The target is ribosome hibernation promoting factor from Alphaproteobacteria.

Target sequence: MEVTMAFRVSGRNLEVGEAMQERITERVRGATTKYFDGGFSGHATIGKDGFGYLTECVVHLDSGVTLEAEGMSADAYDSADKAADNIEKRLRRYKRKRTDHRDGRDKRTVS

Starting antibody Fv, numbered sequentially along each chain: VH: QITLKESGPTLVKPTQTLTLTCTFSGFSASTKGITMSWIRQPPGKALEWLASINLYDMRPYNPSLKSRLTVTKDTSKNQVVLTMTNMDPVDTATYYCARMYETYFDYWGQGTLVTVSS VL: DIQMTQSPSSLSTSVGDRVTITCRASQDVSNYLAWYQQKPGKAPKLLIYDASILQSGVASRFSGSGSGTDFTFTISSLQPEDVATYFCQQSFYSHFTFGQGTKLEIK

Here is the predicted structure of the unmutated complex.
């Protein structure tokens, strides 16, 4: 039960249906649990921006790090997917910075 | 202070290509939520949206004119350029550069009247 | 394309009078509607966005209401500087369209 996850999805002068809210939330949750072992919180907003839709996503990791990303598309669902994709890219970069693959590090493991 | 100014020829002949430049200041076209647009108004008639361009380089065109329109930008010069091919006397209008925030045009240039005649 | 039909096409009234202009969209545009003022020889000026929200720096005598297809623009007490043409614009569909305008004059 993910009752304590504080990830909110809202619209900028736009009603956001349950399907869209679930889509963004599940994409962000999936990406976060793939690259980070702790909890997270945050929000996403979606609204019209000119002729298209802009989805902005903010993720606060329990480590104290905040990740921000956005997606822009003529299609609202695609804008949300792009924002989630970009959050995933930042999560992947975050994980790489915490795991150094230099040869010396591999040989210094002590049990 | 935000300003927009249209420049280019004021008289063109039928079949010629019109090129207009919008030079702006007081904001960056790379700011989120900002879209630069071209809108025209024939004398005594309604405004007609022509084309837009945003920081993601999305370039929507009015469907009835799409084959004749090209919009480009030069962010280093704070400029947006409209090109409209095969001009006709019915294209005589005041051409405006406008800044759109989200979906509304909050700042406009003074406009430039372009007359198409032989 | 979404047709935006304004009524009346022109209006002549007295200083201090209440002015009402309507705008009808051919399809539901939710509250994605703006009102502009255009004085002779000048570019349009944004007055109201999202159907009812007053743009910063715009006098409080201007107001808007409506949702869906039927929208109303009101000047509560007409002033001499309000002589202009007023346009509505829908922004729900990406091919933005404007009403043909209402020319407002003072008797």
């Amino acid at each position: 039960m993910e009752v304590t996850m504080a990830f909110r999805v809202s619209g900028r002068n736009l009603e956001v249906g349950e399907a869209m809210q679930e889509r963004i939330t599940e994409r962000v949750r999936g990406a976060t649990t793939k690259y980070f072992d702790g909890g997270f919180s945050g929000h996403a907003t979606i609204g019209k921006d000119g002729f298209g839709y802009l989805t902005e996503c903010v993720v606060h990791l329990d480590s104290g790090v905040t990740l921000e990303a956005e997606g822009m598309s003529a299609d609202a669902y695609d804008s949300a997917d792009k924002a989630a994709d970009n959050i995933e890219k930042r999560l992947r970069r975050y994980k790489r910075k915490r795991t150094d693959h230099r040869d010396g590090r591999d040989k210094r493991t002590v049990s | 202070q935000i300003t927009l100014k249209e420049s280019g020829p004021t008289l063109v002949k039928p079949t010629q290509t019109l090129t207009l430049t919008c030079t702006f200041s007081g904001f960056s076209a790379s700011t989120k939520g900002i879209t630069m647009s071209w809108i025209r108004q024939p004398p005594g008639k309604a405004l007609e949206w022509l084309a837009s361009i945003n920081l993601y380089d999305m370039r929507p065109y009015n469907p009835s004119l799409k084959s004749r329109l090209t919009v480009t930008k030069d962010t280093s010069k704070n400029q947006v350029v409209l090109t409209m091919t095969n001009m006709d006397p019915v294209d005589t209008a005041t051409y405006y550069c406008a800044r759109m925030y989200e979906t509304y045009f909050d700042y406009w240039g003074q406009g430039t009247l372009v007359t198409v005649s032989s | 394309d979404i047709q935006m039909t304004q009524s009346p096409s022109s209006l002549s009234t007295s200083v201090g009078d209440r002015v009402t202009i309507t705008c009808r969209a051919s399809q539901d545009v939710s509250n994605y509607l703006a009102w502009y003022q255009q004085k002779p020889g000048k570019a349009p000026k944004l007055l109201i966005y999202d159907a009812s929200i007053l743009q910063s720096g715009v006098a409080s005598r201007f107001s808007g209401s409506g949702s869906g297809t039927d929208f109303t623009f009101t000047i509560s007490s007409l002033q001499p500087e309000d002589v202009a043409t007023y346009f509505c614009q829908q922004s729900f569909y990406s091919h933005f369209t404007f009403g043909q305008g209402t020319k407002l004059e003072i008797k």

All structures and binding outcomes here were predicted computationally, and none was measured.

## Variant 1: H:102 and H:103

Two CDR-H3 changes came together, E to Y at position H:102 and T to K at position H:103 (H: and L: mark the binder's heavy and light chains, and target residues have no prefix). H:E102 had made a backbone-to-backbone hydrogen bond with G50, and H:T103 had rested against K48. Predicted binding was far weaker than for the starting design, which remained the template. No reliable pose emerged. Lysine beside K48 may have been repelled, but neither change was isolated.

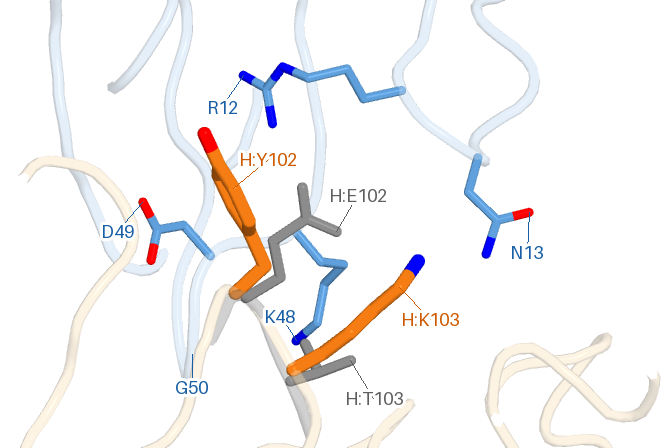
E to Y at position H:102 and T to K at position H:103, overlaid on the template's pose, with old side chains gray, new ones orange and target R12, N13, K48, D49 and G50 blue. Only one of the repeated predictions is pictured each time, with dashes for its possible hydrogen bonds; the discussion ignores those that don't recur across predictions.

## Variant 2: H:33

The change was G to W at position H:33 in CDR-H1, where glycine had only grazed D49. Predicted binding was stronger, and this variant became the template. H:W33 lay against R12, G47, K48, D49 and L54. Elsewhere, H:Y56 reached L54 and H:Y101 gained a hydrogen bond to R12. A side chain here probably helped by engaging surface that glycine could hardly reach.

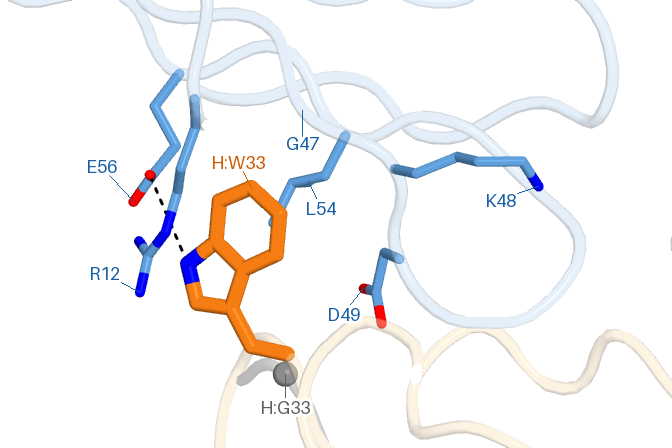
G to W at position H:33, with target R12, G47, K48, D49, L54 and E56.

## Variant 3: H:101

Y to E at position H:101 replaced the tyrosine that hydrogen-bonded to R12. The result was much weaker predicted binding, and the template was kept. The antibody could not be placed with confidence. Although glutamate can pair with arginine, it may have lacked the ring's reach or its support for the loop.

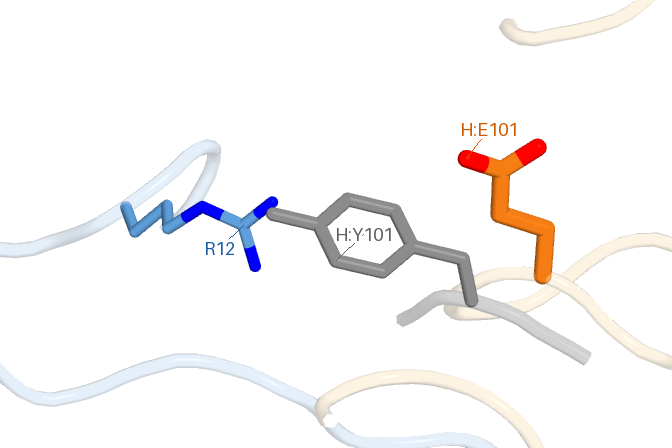
Y to E at position H:101, beside target R12.

## Variant 4: H:103

T to M at position H:103 altered a residue that sat against K48. Predicted binding weakened sharply, so threonine stayed. There was no dependable pose to inspect, but a long, flexible side chain may have fitted poorly where a short, branched one had been.

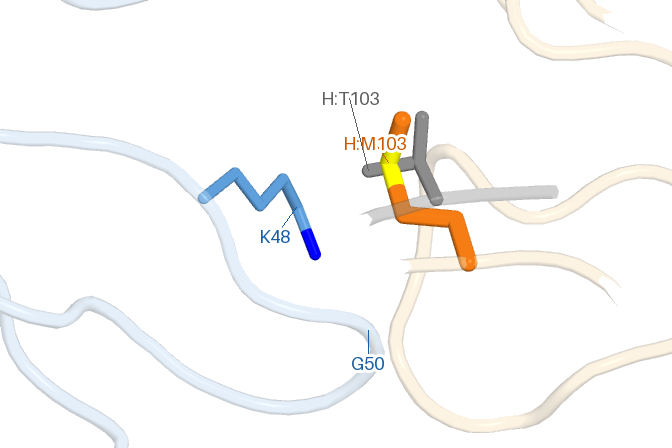
T to M at position H:103, with target K48 and G50.

## Variant 5: L:32

In CDR-L1, Y to L at position L:32 removed a tyrosine that touched K48 and hydrogen-bonded to the N13 backbone. Binding was predicted to be weaker, and the change was dropped. Leucine still met K48 but had no hydroxyl for N13, and the backbone hydrogen bond from L:F92 to K48 also disappeared. Losing these polar links was the likely cost.

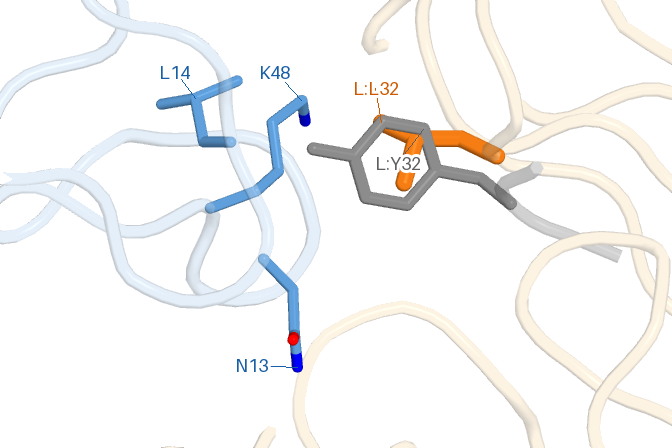
Y to L at position L:32, with target N13, L14 and K48.

## Variant 6: H:102 and L:96

This variant combined E to V at position H:102 with F to L at position L:96. In the template, H:E102 lay against R12 in a salt bridge and held its backbone bond to G50, while L:F96 contacted G50 and F51. The pair gave weaker predicted binding, and neither was retained.

Valine kept only the backbone bond, and leucine touched only F51. Around them, H:N54 lost F51, H:M58 traded F51 and S73 for G52, H:W49 reached F51, and H:W33 gained a backbone hydrogen bond to D49. Disturbed packing around F51 was a plausible cause, though the two changes could not be separated.

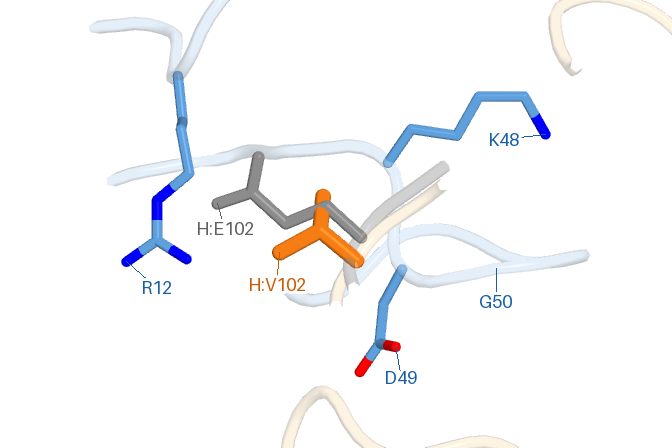
E to V at position H:102, with target R12, K48, D49 and G50.

## Variant 7: H:103

T to W at position H:103 exchanged the threonine next to K48 for a large aromatic residue. Predicted binding was far weaker, leaving the template as it was. The modelled complex was uncertain. Together with the methionine result, this suggested little room for a larger side chain.

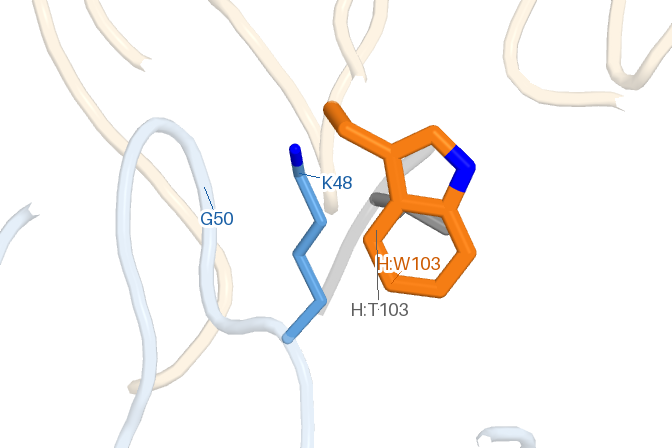
T to W at position H:103, near target K48 and G50.

## Variant 8: H:101

With Y to L at position H:101, the hydrogen-bond partner of R12 became purely hydrophobic. Much weaker binding was predicted, and tyrosine was retained. No trustworthy pose was found. Since neither glutamate nor leucine could stand in, the position probably depended on tyrosine's ring, its hydroxyl or both.

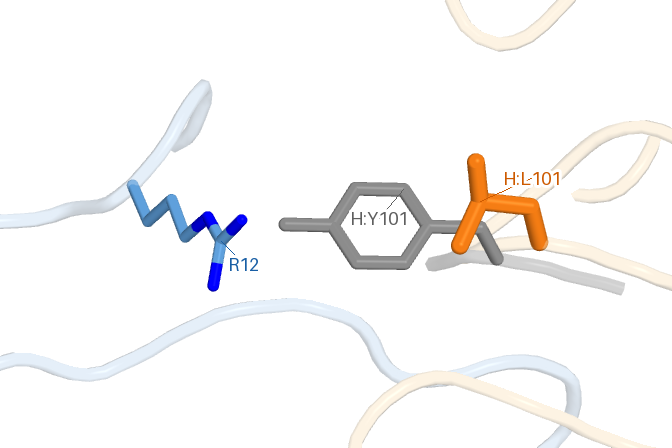
Y to L at position H:101, beside target R12.

## Variant 9: H:60

P to A at position H:60 changed a CDR-H2 residue in contact with F51. Predicted binding became far stronger, and alanine joined H:W33 in the template. H:A60 still touched F51, while H:N54 eased away from it, so the contacts did not explain the gain. A smaller residue, free of proline's backbone constraint, may have let F51 settle more comfortably.

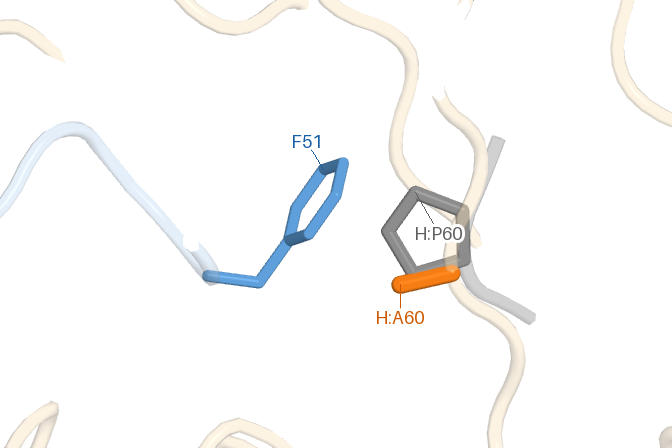
P to A at position H:60, beside target F51.

## Variant 10: H:102

E to R at position H:102 reversed the charge of the residue that formed a salt bridge with R12 and a backbone bond with G50. Predicted binding was about the same, and the template stood. Arginine kept the G50 bond but left R12. H:W33 also lost G47 and K48, and H:Y101 lost its hydrogen bond to R12. The salt bridge apparently added little, while the backbone bond did not require glutamate.

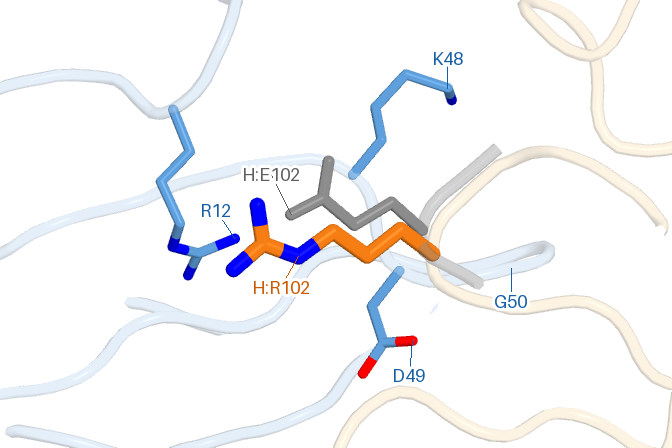
E to R at position H:102, with target R12, K48, D49 and G50.

## Variant 11: H:103

T to S at position H:103 took one methyl group from the residue resting on K48. This made predicted binding far weaker, and it was not carried forward. Serine scarcely reached K48. With both larger and smaller replacements disfavored, threonine's compact, branched shape seemed to matter, and a hydroxyl alone was not enough.

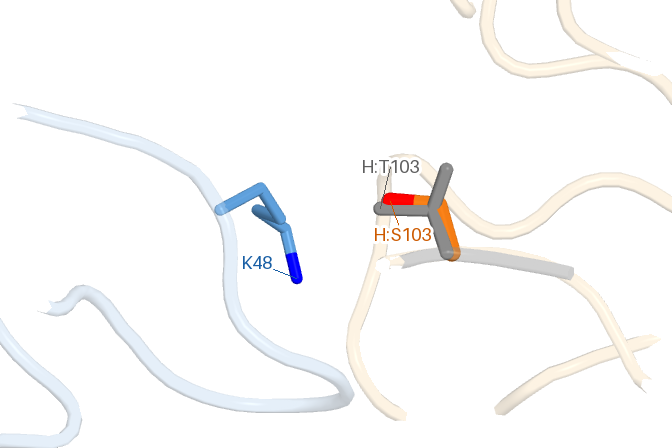
T to S at position H:103, beside target K48.

## Variant 12: H:54

The change was N to S at position H:54, where asparagine had only brushed F51 and M72. Predicted binding came out much weaker, so the template kept asparagine. Serine actually made closer contact with both residues, which left the loss unexplained. Asparagine may have helped to shape CDR-H2.

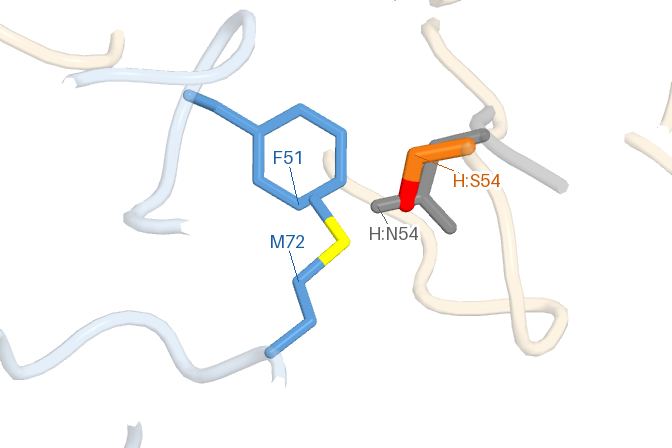
N to S at position H:54, with target F51 and M72.

## Variant 13: H:102

E to S at position H:102 shortened the residue that paired with R12 and bonded to the G50 backbone. Predicted binding was essentially unchanged, and serine was not adopted. It gave up R12, preserved the G50 bond and added a hydrogen bond to the K48 backbone. H:K32 gained contact with E70, H:Y101 with R12, and H:W33 hydrogen-bonded to E56. These additions may have offset the lost salt bridge, or the side chain may simply have mattered little.

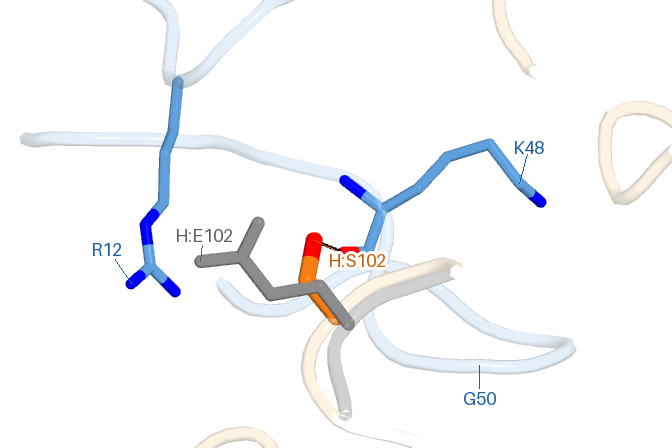
E to S at position H:102, with target R12, K48 and G50.

## Variant 14: H:60

A to Y at position H:60 put an aromatic ring where alanine had met F51. Far weaker predicted binding followed, and alanine stayed. The antibody had no well-defined placement. Tyrosine probably crowded the space for F51, consistent with alanine also being preferred over proline.

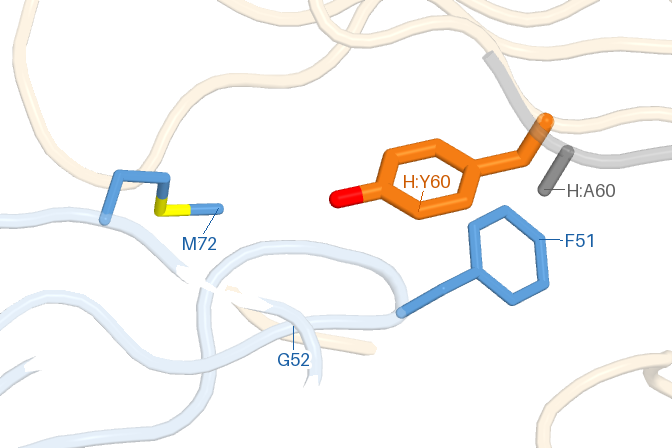
A to Y at position H:60, with target F51, G52 and M72.

## Variant 15: H:33 and H:102

W to H at position H:33 was paired with E to R at position H:102. Tryptophan had covered R12, G47, K48, D49 and L54, and glutamate had held R12 and the G50 backbone. Predicted binding was stronger, and both changes entered the template.

Histidine replaced the broad packing with a hydrogen bond to D49. Arginine kept the G50 bond and lay against R12 despite their like charges. H:N54 regained F51 and L:F92 pressed against K48, while H:Y101 lost its bond to R12. Because arginine alone had been neutral in variant 10, the gain pointed to histidine, at least alongside H:R102. A directed polar bond may have suited this charged patch better than tryptophan's bulk.

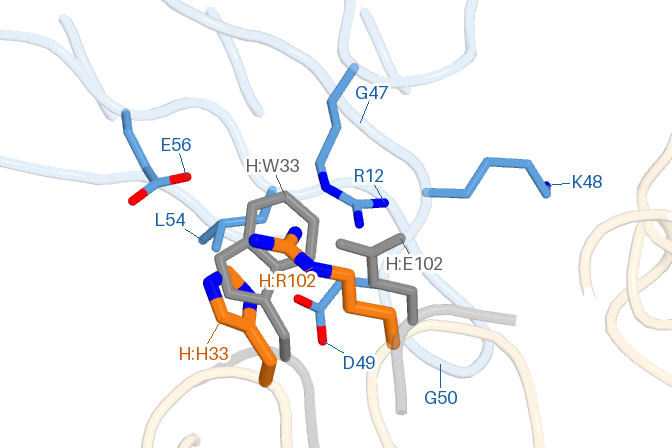
W to H at position H:33 and E to R at position H:102, with target R12, G47, K48, D49, G50, L54 and E56.

## Variant 16: H:52

S to L at position H:52 enlarged a CDR-H2 residue that bordered F51. Binding was predicted to be far weaker, and serine was kept. No convincing pose resulted. As with tyrosine at H:60, the added bulk may have taken up room that F51 needed.

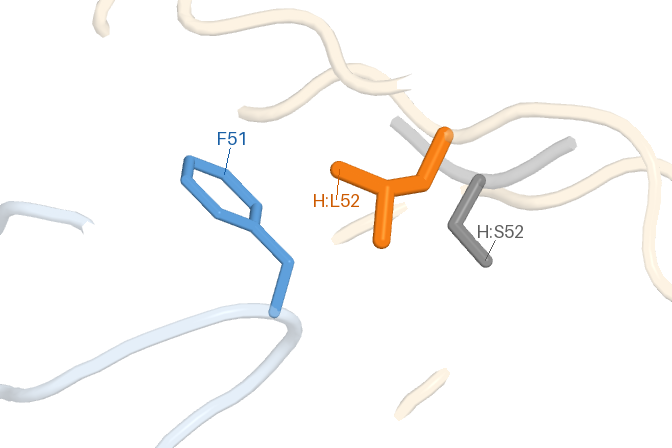
S to L at position H:52, beside target F51.

## What the predictions favored

The best design was variant 15, with far stronger predicted binding than the start and a confidently modelled interface. It carried G to H at position H:33, P to A at position H:60 and E to R at position H:102.

Final sequence: VH: QITLKESGPTLVKPTQTLTLTCTFSGFSASTKHITMSWIRQPPGKALEWLASINLYDMRAYNPSLKSRLTVTKDTSKNQVVLTMTNMDPVDTATYYCARMYRTYFDYWGQGTLVTVSS VL: DIQMTQSPSSLSTSVGDRVTITCRASQDVSNYLAWYQQKPGKAPKLLIYDASILQSGVASRFSGSGSGTDFTFTISSLQPEDVATYFCQQSFYSHFTFGQGTKLEIK

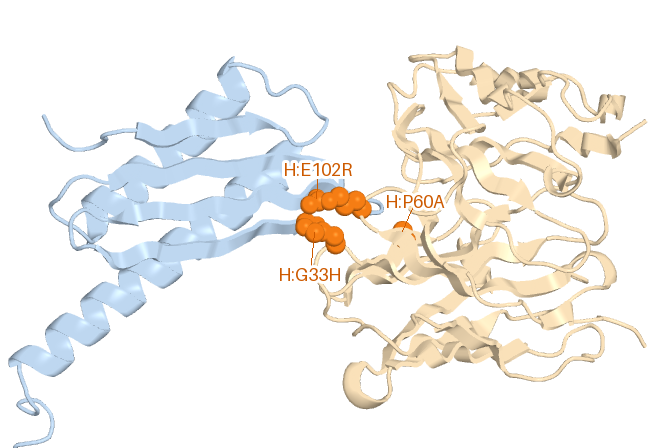
The whole final complex, with the target pale blue, the binder pale orange and side chains that differ from the start as orange spheres.

The modelled interface centered on the target's G50 and F51 loop. F51 was surrounded by H:T35, H:S52, H:N54, H:M58, H:A60, L:S94 and L:F96, while G50 met H:M100, L:F96 and the H:102 backbone. The predictions favored small residues beside F51, namely alanine at H:60 and serine at H:52, but asparagine over serine at H:54.

Along the adjoining strand, they favored histidine at H:33 to bond with D49, threonine at H:103 to fit against K48, and tyrosine at L:32 to span K48 and the N13 backbone. Tyrosine was also preferred at H:101, although its R12 bond was absent from the best design. H:102 accepted glutamate, arginine or serine, each preserving the backbone bond. H:K32 formed salt bridges with E56 and E70, and H:Y56 engaged E70 and M72, but neither position was varied.

By these predictions, the things to avoid were bulk at H:52 or H:60, a larger or smaller residue at H:103, and loss of the tyrosines at H:101 and L:32. Room for F51 and well-placed hydrogen bonds appeared to count for more than extra contacts or a charge complementary to R12.